# A helical minibinder on an Acrocarpospora mRNA interferase

The binder covers a mixed surface on an mRNA interferase from Acrocarpospora. Nonpolar side chains from the target's strands, helices and C-terminal tail make up much of it, with serines and charged residues alongside. The binder, 73 residues long, lays its first and third helices against this surface.

Target sequence: MKVQQGEIWFTNLGDPIGTEQGSERPTVIISSDDFNRISRDLVIVVPLTTRDRGWESHIPVSLDQTRLRKPSWAMVQQVRSVSIERFRFPMGRVSNEMVDQIVSMLGRLL

Starting binder sequence: SSKAFFLFYRIFLFLIRQFLSNEDKLPKDISKEIKKFFEDFEKAEKKGEEDLAKVIIAFFKFTDKNWDKLKIQ

Predicted complex (target, then binder):
């Protein structure tokens, strides 16, 4: 399975058995294609939420080109690595500008 | 590209420093592994980018598998 930076995937973020309800949510791939190639099956993602908590590290995501059905925010503070085996189904992608905004926010937190 | 690698280096540092600063809240076996990753990182930093990438990728594989035990919040 081949994935690209900016893609949104519905992702199991919980136990690999997948018995935890509410642990599955959309994530945006922010890792570069170079990293994805070197690691083979790992990507770096930022999870999305539909709960607006007003935090600076939560970036609103445009619904254009996505299968997101509700207003969503990228929780940049929750950046993590995941195996692509955790991906369930694709949900479109964010723009390159949106990836840049997420990476810029990461730069402010790091 | 070097920009892409630099982002992963920074994410690695962000996570590992957060885990080390909260090591008393981690299981002892997990905290031992985190300390070993940091030692391996320091050695790899002196050897070059390819060795460093191997340590960072191994760390990310470890955190993927053990995230439930690493989550502080």
């Amino acid at each position: 399975m081949k994935v690209q930076q900016g893609e949104i995937w519905f992702t199991n973020l919980g136990d690999p058995i997948g018995t935890e309800q509410g642990s599955e949510r959309p994530t945006v791939i922010i890792s570069s294609d170079d990293f994805n190639r070197i690691s083979r099956d790992l990507v770096i993602v930022v999870p999305l939420t539909t709960r607006d908590r007003g935090w600076e590290s939560h970036i609103p995501v445009s619904l254009d080109q996505t299968r997101l059905r509700k207003p969503s925010w990228a929780m940049v503070q929750q950046v993590r690595s995941v195996s692509i085996e955790r991906f369930r189904f694709p949900m479109g992608r964010v723009s390159n500008e949106m990836v840049d905004q997420i990476v810029s926010m990461l730069g402010r937190l790091l | 590209s070097s920009k892409a690698f630099f982002l992963f280096y920074r994410i690695f540092l962000f996570l590992i420093r957060q885990f080390l600063s909260n090591e008393d809240k981690l299981p002892k076996d997990i905290s031992k592994e985190i300390k070993k990753f940091f030692e391996d990182f320091e050695k790899a930093e002196k050897k070059g980018e390819e060795d460093l990438a191997k340590v960072i990728i191994a760390f990310f594989k470890f955190t993927d598998k053990n995230w439930d035990k690493l989550k502080i919040q």

All structures and changes in binding described here come from calculation, and none from experiment.

On helix 1 of the starting binder, L7 touches target V103, F8 lies against S31, F35 and I44, I11 meets V79 and L106, and R10 and F14 reach L110. On helix 3, I57 rests on target S39, F60 on F35, I44 and S81, and K61 on L42, while D64 and W67 both meet target R80. Each variant is compared with the reference, the best design up to that point. All replacements are in the binder.

## The arginines facing helix 3

The replacement D64->S is predicted to destabilize the complex. In the reference, binder D64 forms salt bridges with target R80 and R86, packs against V82 and S83, and hydrogen bonds to the backbone of S83. Its own backbone bonds to R86. With serine, the calculation finds no reliable binding arrangement. Serine is shorter and uncharged, so the likely cost is the loss of a carboxylate that complements the arginines. The starting design remains the reference.

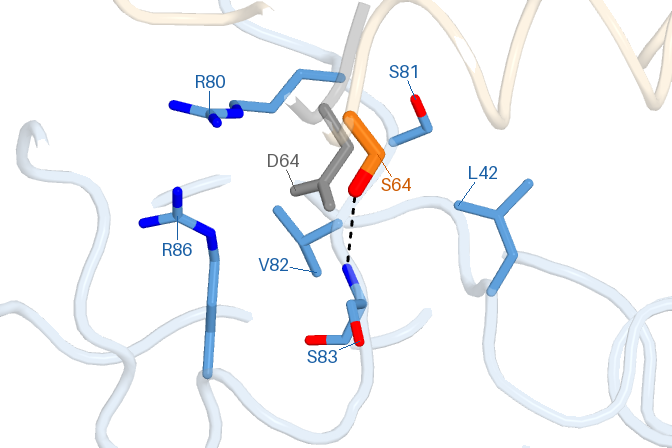
D64->S near target R80, V82, S83 and R86, with the old side chain in gray, the new one in orange and target residues in blue. Dashes in these pictures mark polar contacts in a single prediction; the discussion ignores those that don't recur across predictions.

## The nonpolar patch under helix 1

A variant combining F8->K and I11->L is disfavored by the calculation. Binder F8 ordinarily covers target S31, F35 and I44, and I11 covers V79 and L106, but the variant has no dependable placement from which to read new contacts. Lysine brings a charge to a largely nonpolar site, and leucine branches at a different carbon from isoleucine. Either could be responsible, and neither is kept.

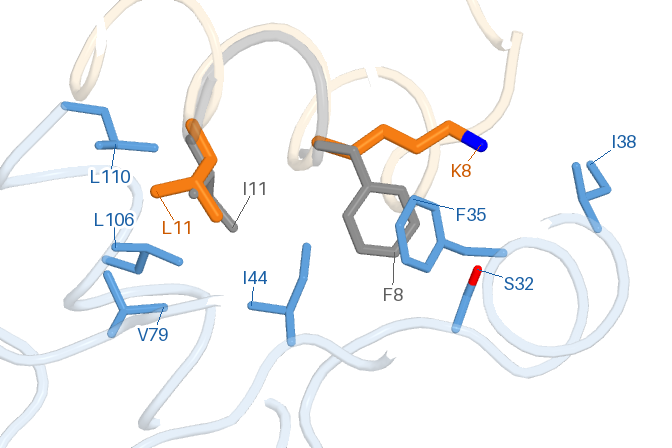
F8->K and I11->L, with target F35, I44, V79 and L106 among the residues shown.

With L15->K, predicted affinity is essentially unchanged. Binder L15 only grazes target V79, whereas lysine hydrogen bonds to that residue's backbone. Binder I11 also gains target I44, and W67 bonds to the backbone of target L13, but I57 loses target S39 and F60 loses F35. An exposed hydrogen bond often adds little because it replaces bonds to water. The reference keeps leucine.

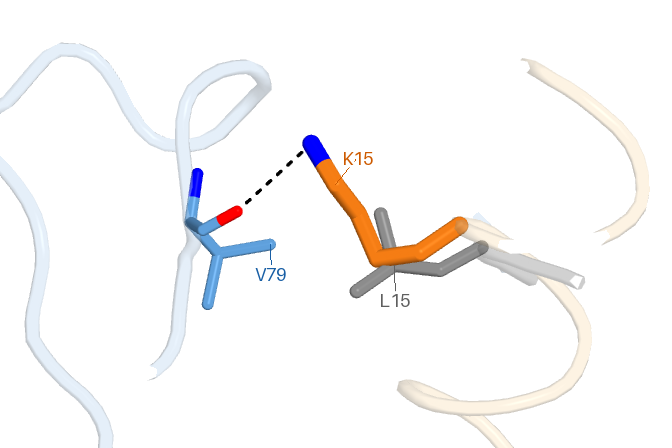
L15->K beside target V79.

Predicted affinity rises with R10->M. Binder R10 hydrogen bonds to the backbone of target G107 and L110 and packs against L110. Methionine gives up those bonds and lies against both L106 and L110. Nearby, binder F14 gains target Q77 and L106, and I11 gains I44, although F8 loses S31 and I44. A flexible nonpolar chain seems to suit these leucines better than a charged group that must shed water to approach them. This variant becomes the reference.

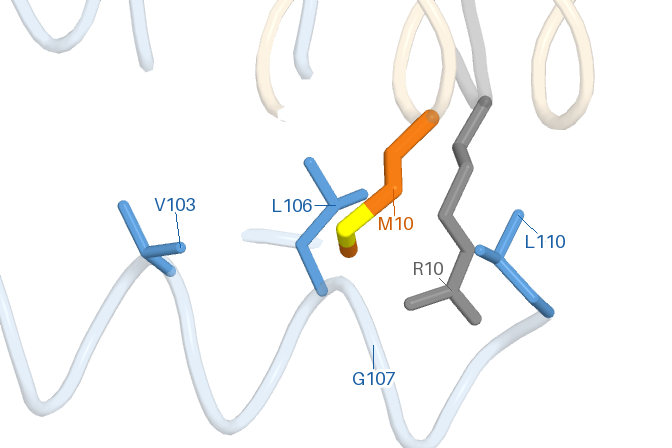
R10->M beside target V103, L106, G107 and L110.

The small change I11->V is predicted to stabilize the complex greatly. In the current reference, binder I11 touches target I44 and L106. Valine retains I44 and contacts V79 in place of L106, while binder L7 gains target I30 and D64 loses L42. Valine keeps the branched shape of isoleucine with one carbon fewer, which may let the helix settle more comfortably onto the target. The new reference carries both M10 and V11.

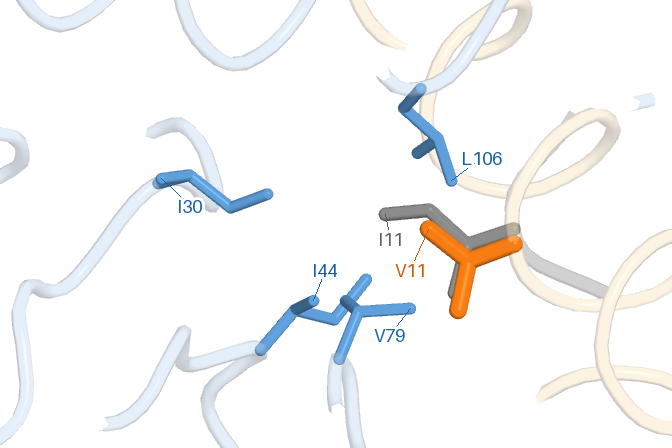
I11->V among target I30, I44, V79 and L106.

When M10->F and F14->N are made together, predicted affinity falls sharply. In the reference, binder M10 lies against target L106, G107 and L110, and F14 spreads across Q77, V79, L106, L109 and L110. The variant cannot be placed on the target with confidence. A rigid ring at position 10 may fit poorly, and a small polar amide at 14 would be a poor cover for leucines. Their effects cannot be separated here, and both are dropped.

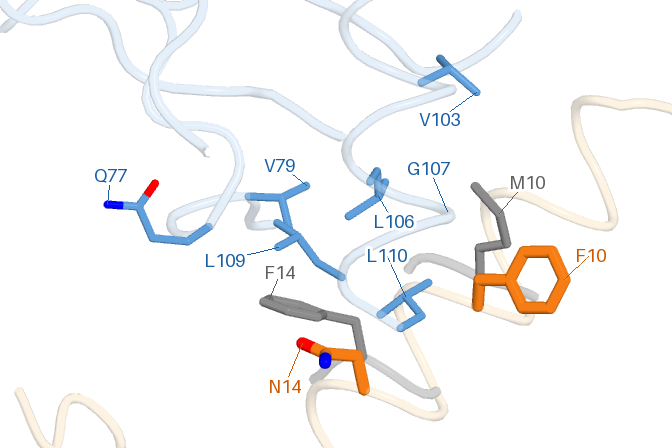
M10->F and F14->N near target Q77, V79, L106, L109 and L110.

## The flanks of helix 3

The calculation is indifferent to I57->M. Binder I57 touches target I38 and S39, and methionine shifts to F35 and S39. Target L42 meanwhile exchanges its contact with binder K61 for one with D64. One nonpolar contact substitutes for another, which suggests that this site accepts more than one shape. Isoleucine stays.

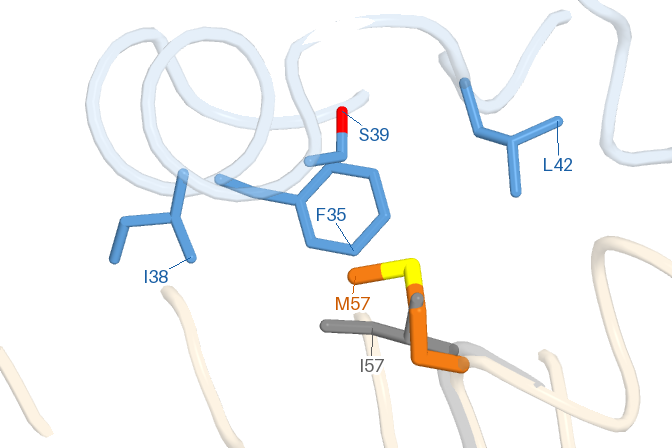
I57->M near target F35, I38, S39 and L42.

Predicted affinity decreases with W67->V. Binder W67 packs against target R80, and valine touches both R80 and target G14. Binder L7 gains target S31 and I44, and D68 gains target D15, but the hydrogen bonds from binder F60 and T63 to target S81 disappear. A broad aromatic ring is a good partner for arginine, and valine probably cannot match it even while remaining in contact. Tryptophan is retained.

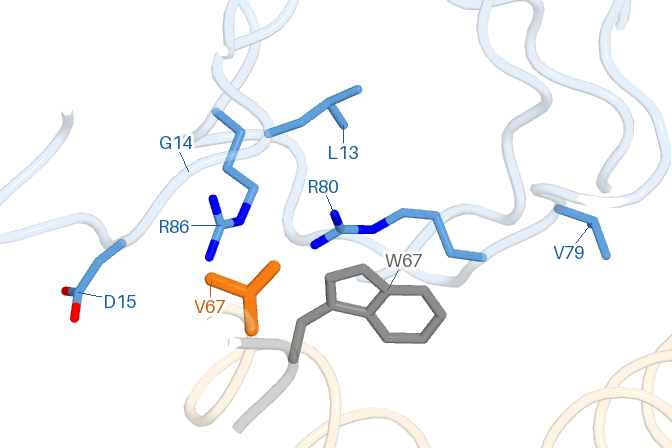
W67->V near target G14, D15 and R80.

## The strand surface around target I44

L7->F is predicted to destabilize the complex severely. Binder L7 sits against target I30 and V103. Phenylalanine keeps I30 but trades V103 for S31 and I44. Binder V11 loses target V79, while D64 regains L42. The larger ring may wedge helix 1 out of its preferred position, an example of how added bulk can disturb a neighbor's fit. The reference keeps L7.

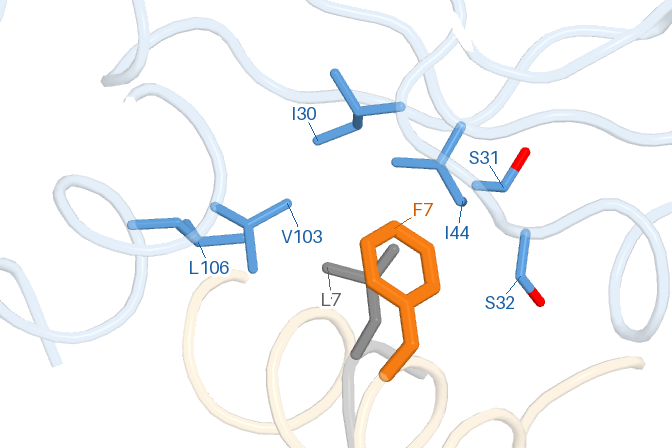
L7->F among target I30, S31, I44 and V103.

The pair V11->G and Q73->P is strongly disfavored by the calculation. Binder V11 packs against target I44 and V79, whereas the terminal Q73 only brushes target Q78. No credible arrangement emerges for the variant. Glycine removes the side chain and tends to weaken helices, making it the more plausible cause, although proline is not tested alone. Neither replacement is carried forward.

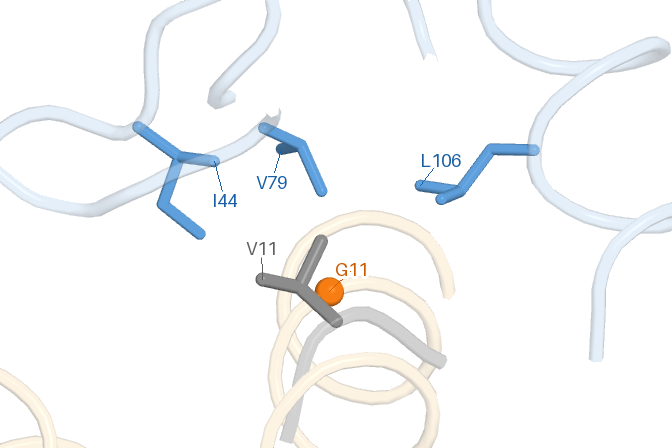
V11->G near target I44, V79 and L106.

## The rim from target S32 to L42

Together, F8->A and K61->R produce a large increase in predicted affinity. Binder F8 by now touches only target F35, and alanine preserves that contact. Binder R61 packs against target L42 as lysine does, and adds a salt bridge to D41 and a hydrogen bond to the backbone of S39. Near the start of helix 1, the backbone of binder A4 bonds to target S32, and F5 gains F35 and I38.

Removing the ring may let that end of the helix approach the target, while arginine's guanidinium group can serve several acceptors at once. The gain cannot be assigned to either replacement alone. It comes despite the loss of the bonds from binder F60 and T63 to target S81, so those appear dispensable. This variant becomes the reference.

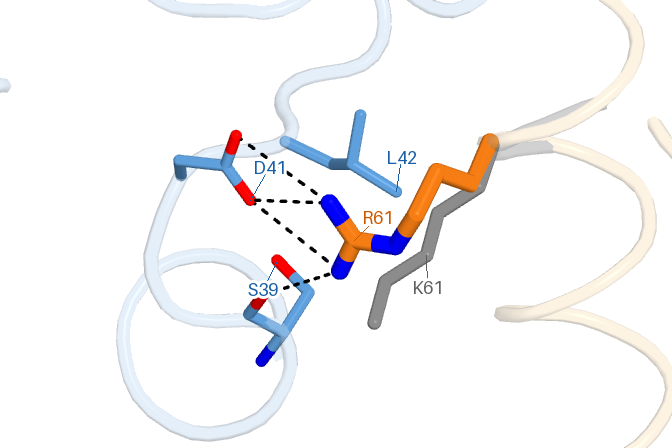
K61->R beside target S39, D41 and L42.

A53->M leaves predicted affinity about where it was. Binder A53 has no consistent contact with the target. Methionine reaches target F35, as does binder I57, but F5 loses F35 and A4 loses its bond to S32. Helix 3 seems to gain at the expense of helix 1, and the reference is unchanged.

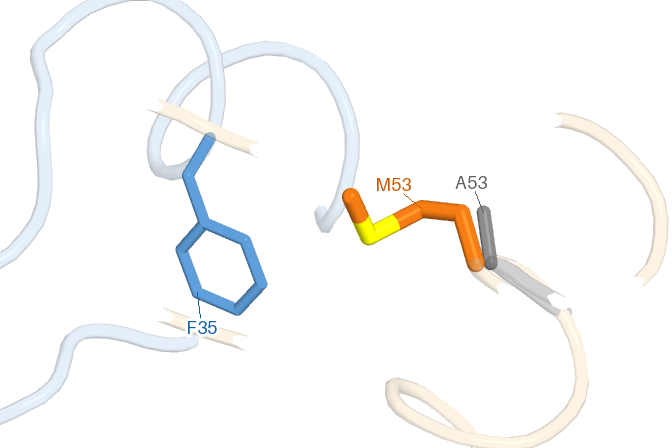
A53->M beside target F35.

## The C-terminal leucines of the target

Combining F14->L with A53->M is neither favored nor disfavored by the calculation. Binder F14 contacts target Q77, V79, L106, L109 and L110, of which leucine keeps only L109 and L110. Binder M53 and I57 again reach target F35, while F5 loses F35 and I38 and A4 loses its bond to S32. The contacts are redistributed without evident benefit, and the pair is not adopted.

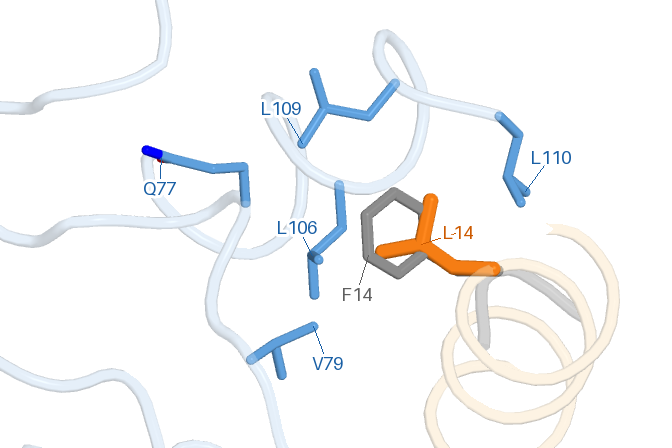
F14->L near target Q77, V79, L106, L109 and L110.

On its own, F14->L also has little effect on predicted affinity. Leucine again covers just target L109 and L110, and binder R17 now packs against L110 and hydrogen bonds to the backbone of L109. An aromatic ring is therefore apparently unnecessary here, perhaps because covering the terminal leucines is what matters most. F14 stays in the reference.

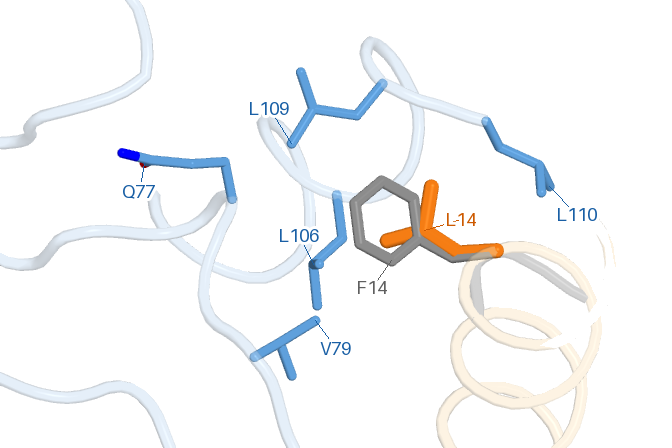
F14->L as a single replacement, with target Q77, V79, L106, L109 and L110.

## A binder loop and the face of helix 3

No appreciable change in predicted affinity follows L26->I. Neither side chain makes lasting contact with the target from this binder loop. Binder R17 gains a hydrogen bond to the backbone of target L110, but the contacts do not show how the replacement would cause that. L26 is retained.

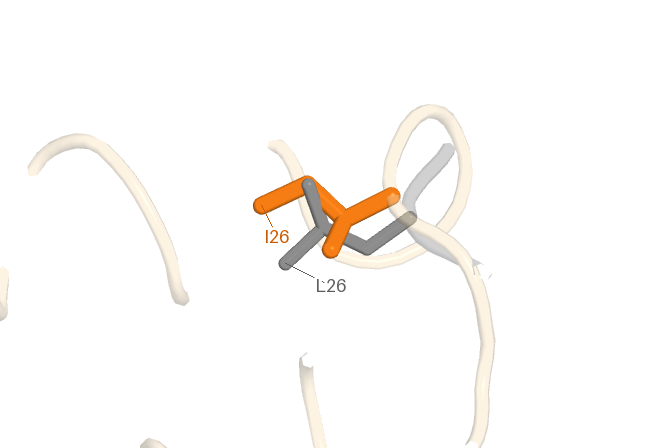
L26->I, with no target residue near enough to be drawn.

Predicted affinity falls with F60->Q. Binder F60 lies against target F35, I44 and S81. Glutamine keeps F35 and S81 but loses I44, and the neighboring binder R61 loses its bond to the backbone of target S39. A polar amide probably fills this nonpolar site less well than a ring. The reference keeps phenylalanine.

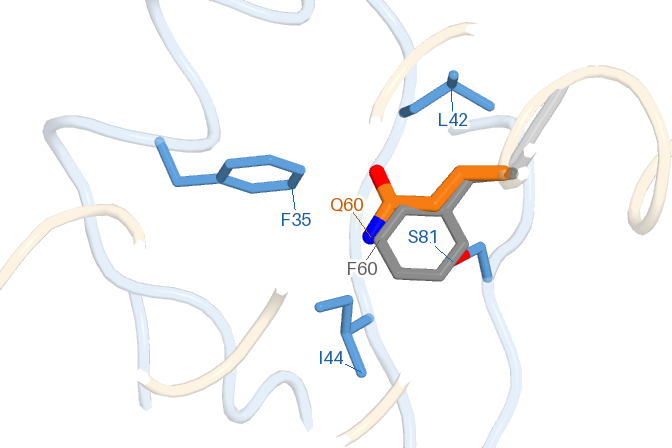
F60->Q among target F35, L42, I44 and S81.

## What the target surface favors

The best design overall carries F8->A, R10->M, I11->V and K61->R. Its interface is modelled with confidence, and its predicted affinity is far higher than that of the starting binder.

Final binder sequence: SSKAFFLAYMVFLFLIRQFLSNEDKLPKDISKEIKKFFEDFEKAEKKGEEDLAKVIIAFFRFTDKNWDKLKIQ

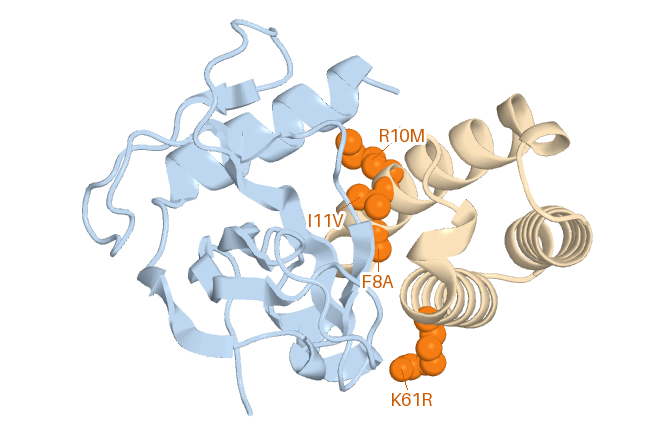
The final complex, with the target in pale blue, the binder in pale orange and the side chains that differ from the start as orange spheres.

Along helix 1, the predictions favor nonpolar side chains of carefully matched size. These are leucine at binder position 7 against target I30 and V103, methionine at 10 against L106 and L110, and valine at 11 against I44 and V79. Either phenylalanine or leucine at 14 can cover target L109 and L110. Alanine at 8, favored together with arginine at 61, leaves binder F5 lying against target F35 and I38.

Along helix 3, they favor an aromatic ring at binder position 60 over target F35 and I44, arginine at 61 toward D41 and S39, aspartate at 64 toward R86, and tryptophan at 67 against R80. The replacements tried at binder positions 15, 26, 53 and 57 make little difference.

The calculations argue against phenylalanine at binder position 7, glutamine at 60, serine at 64 and valine at 67. Lysine at 8, phenylalanine at 10, leucine or glycine at 11 and asparagine at 14 are also suspect, though each appears only in a disfavored pair. Overall, the predictions favor a snug, uncrowded cover for the target's nonpolar patch, with complementary charges at its rim.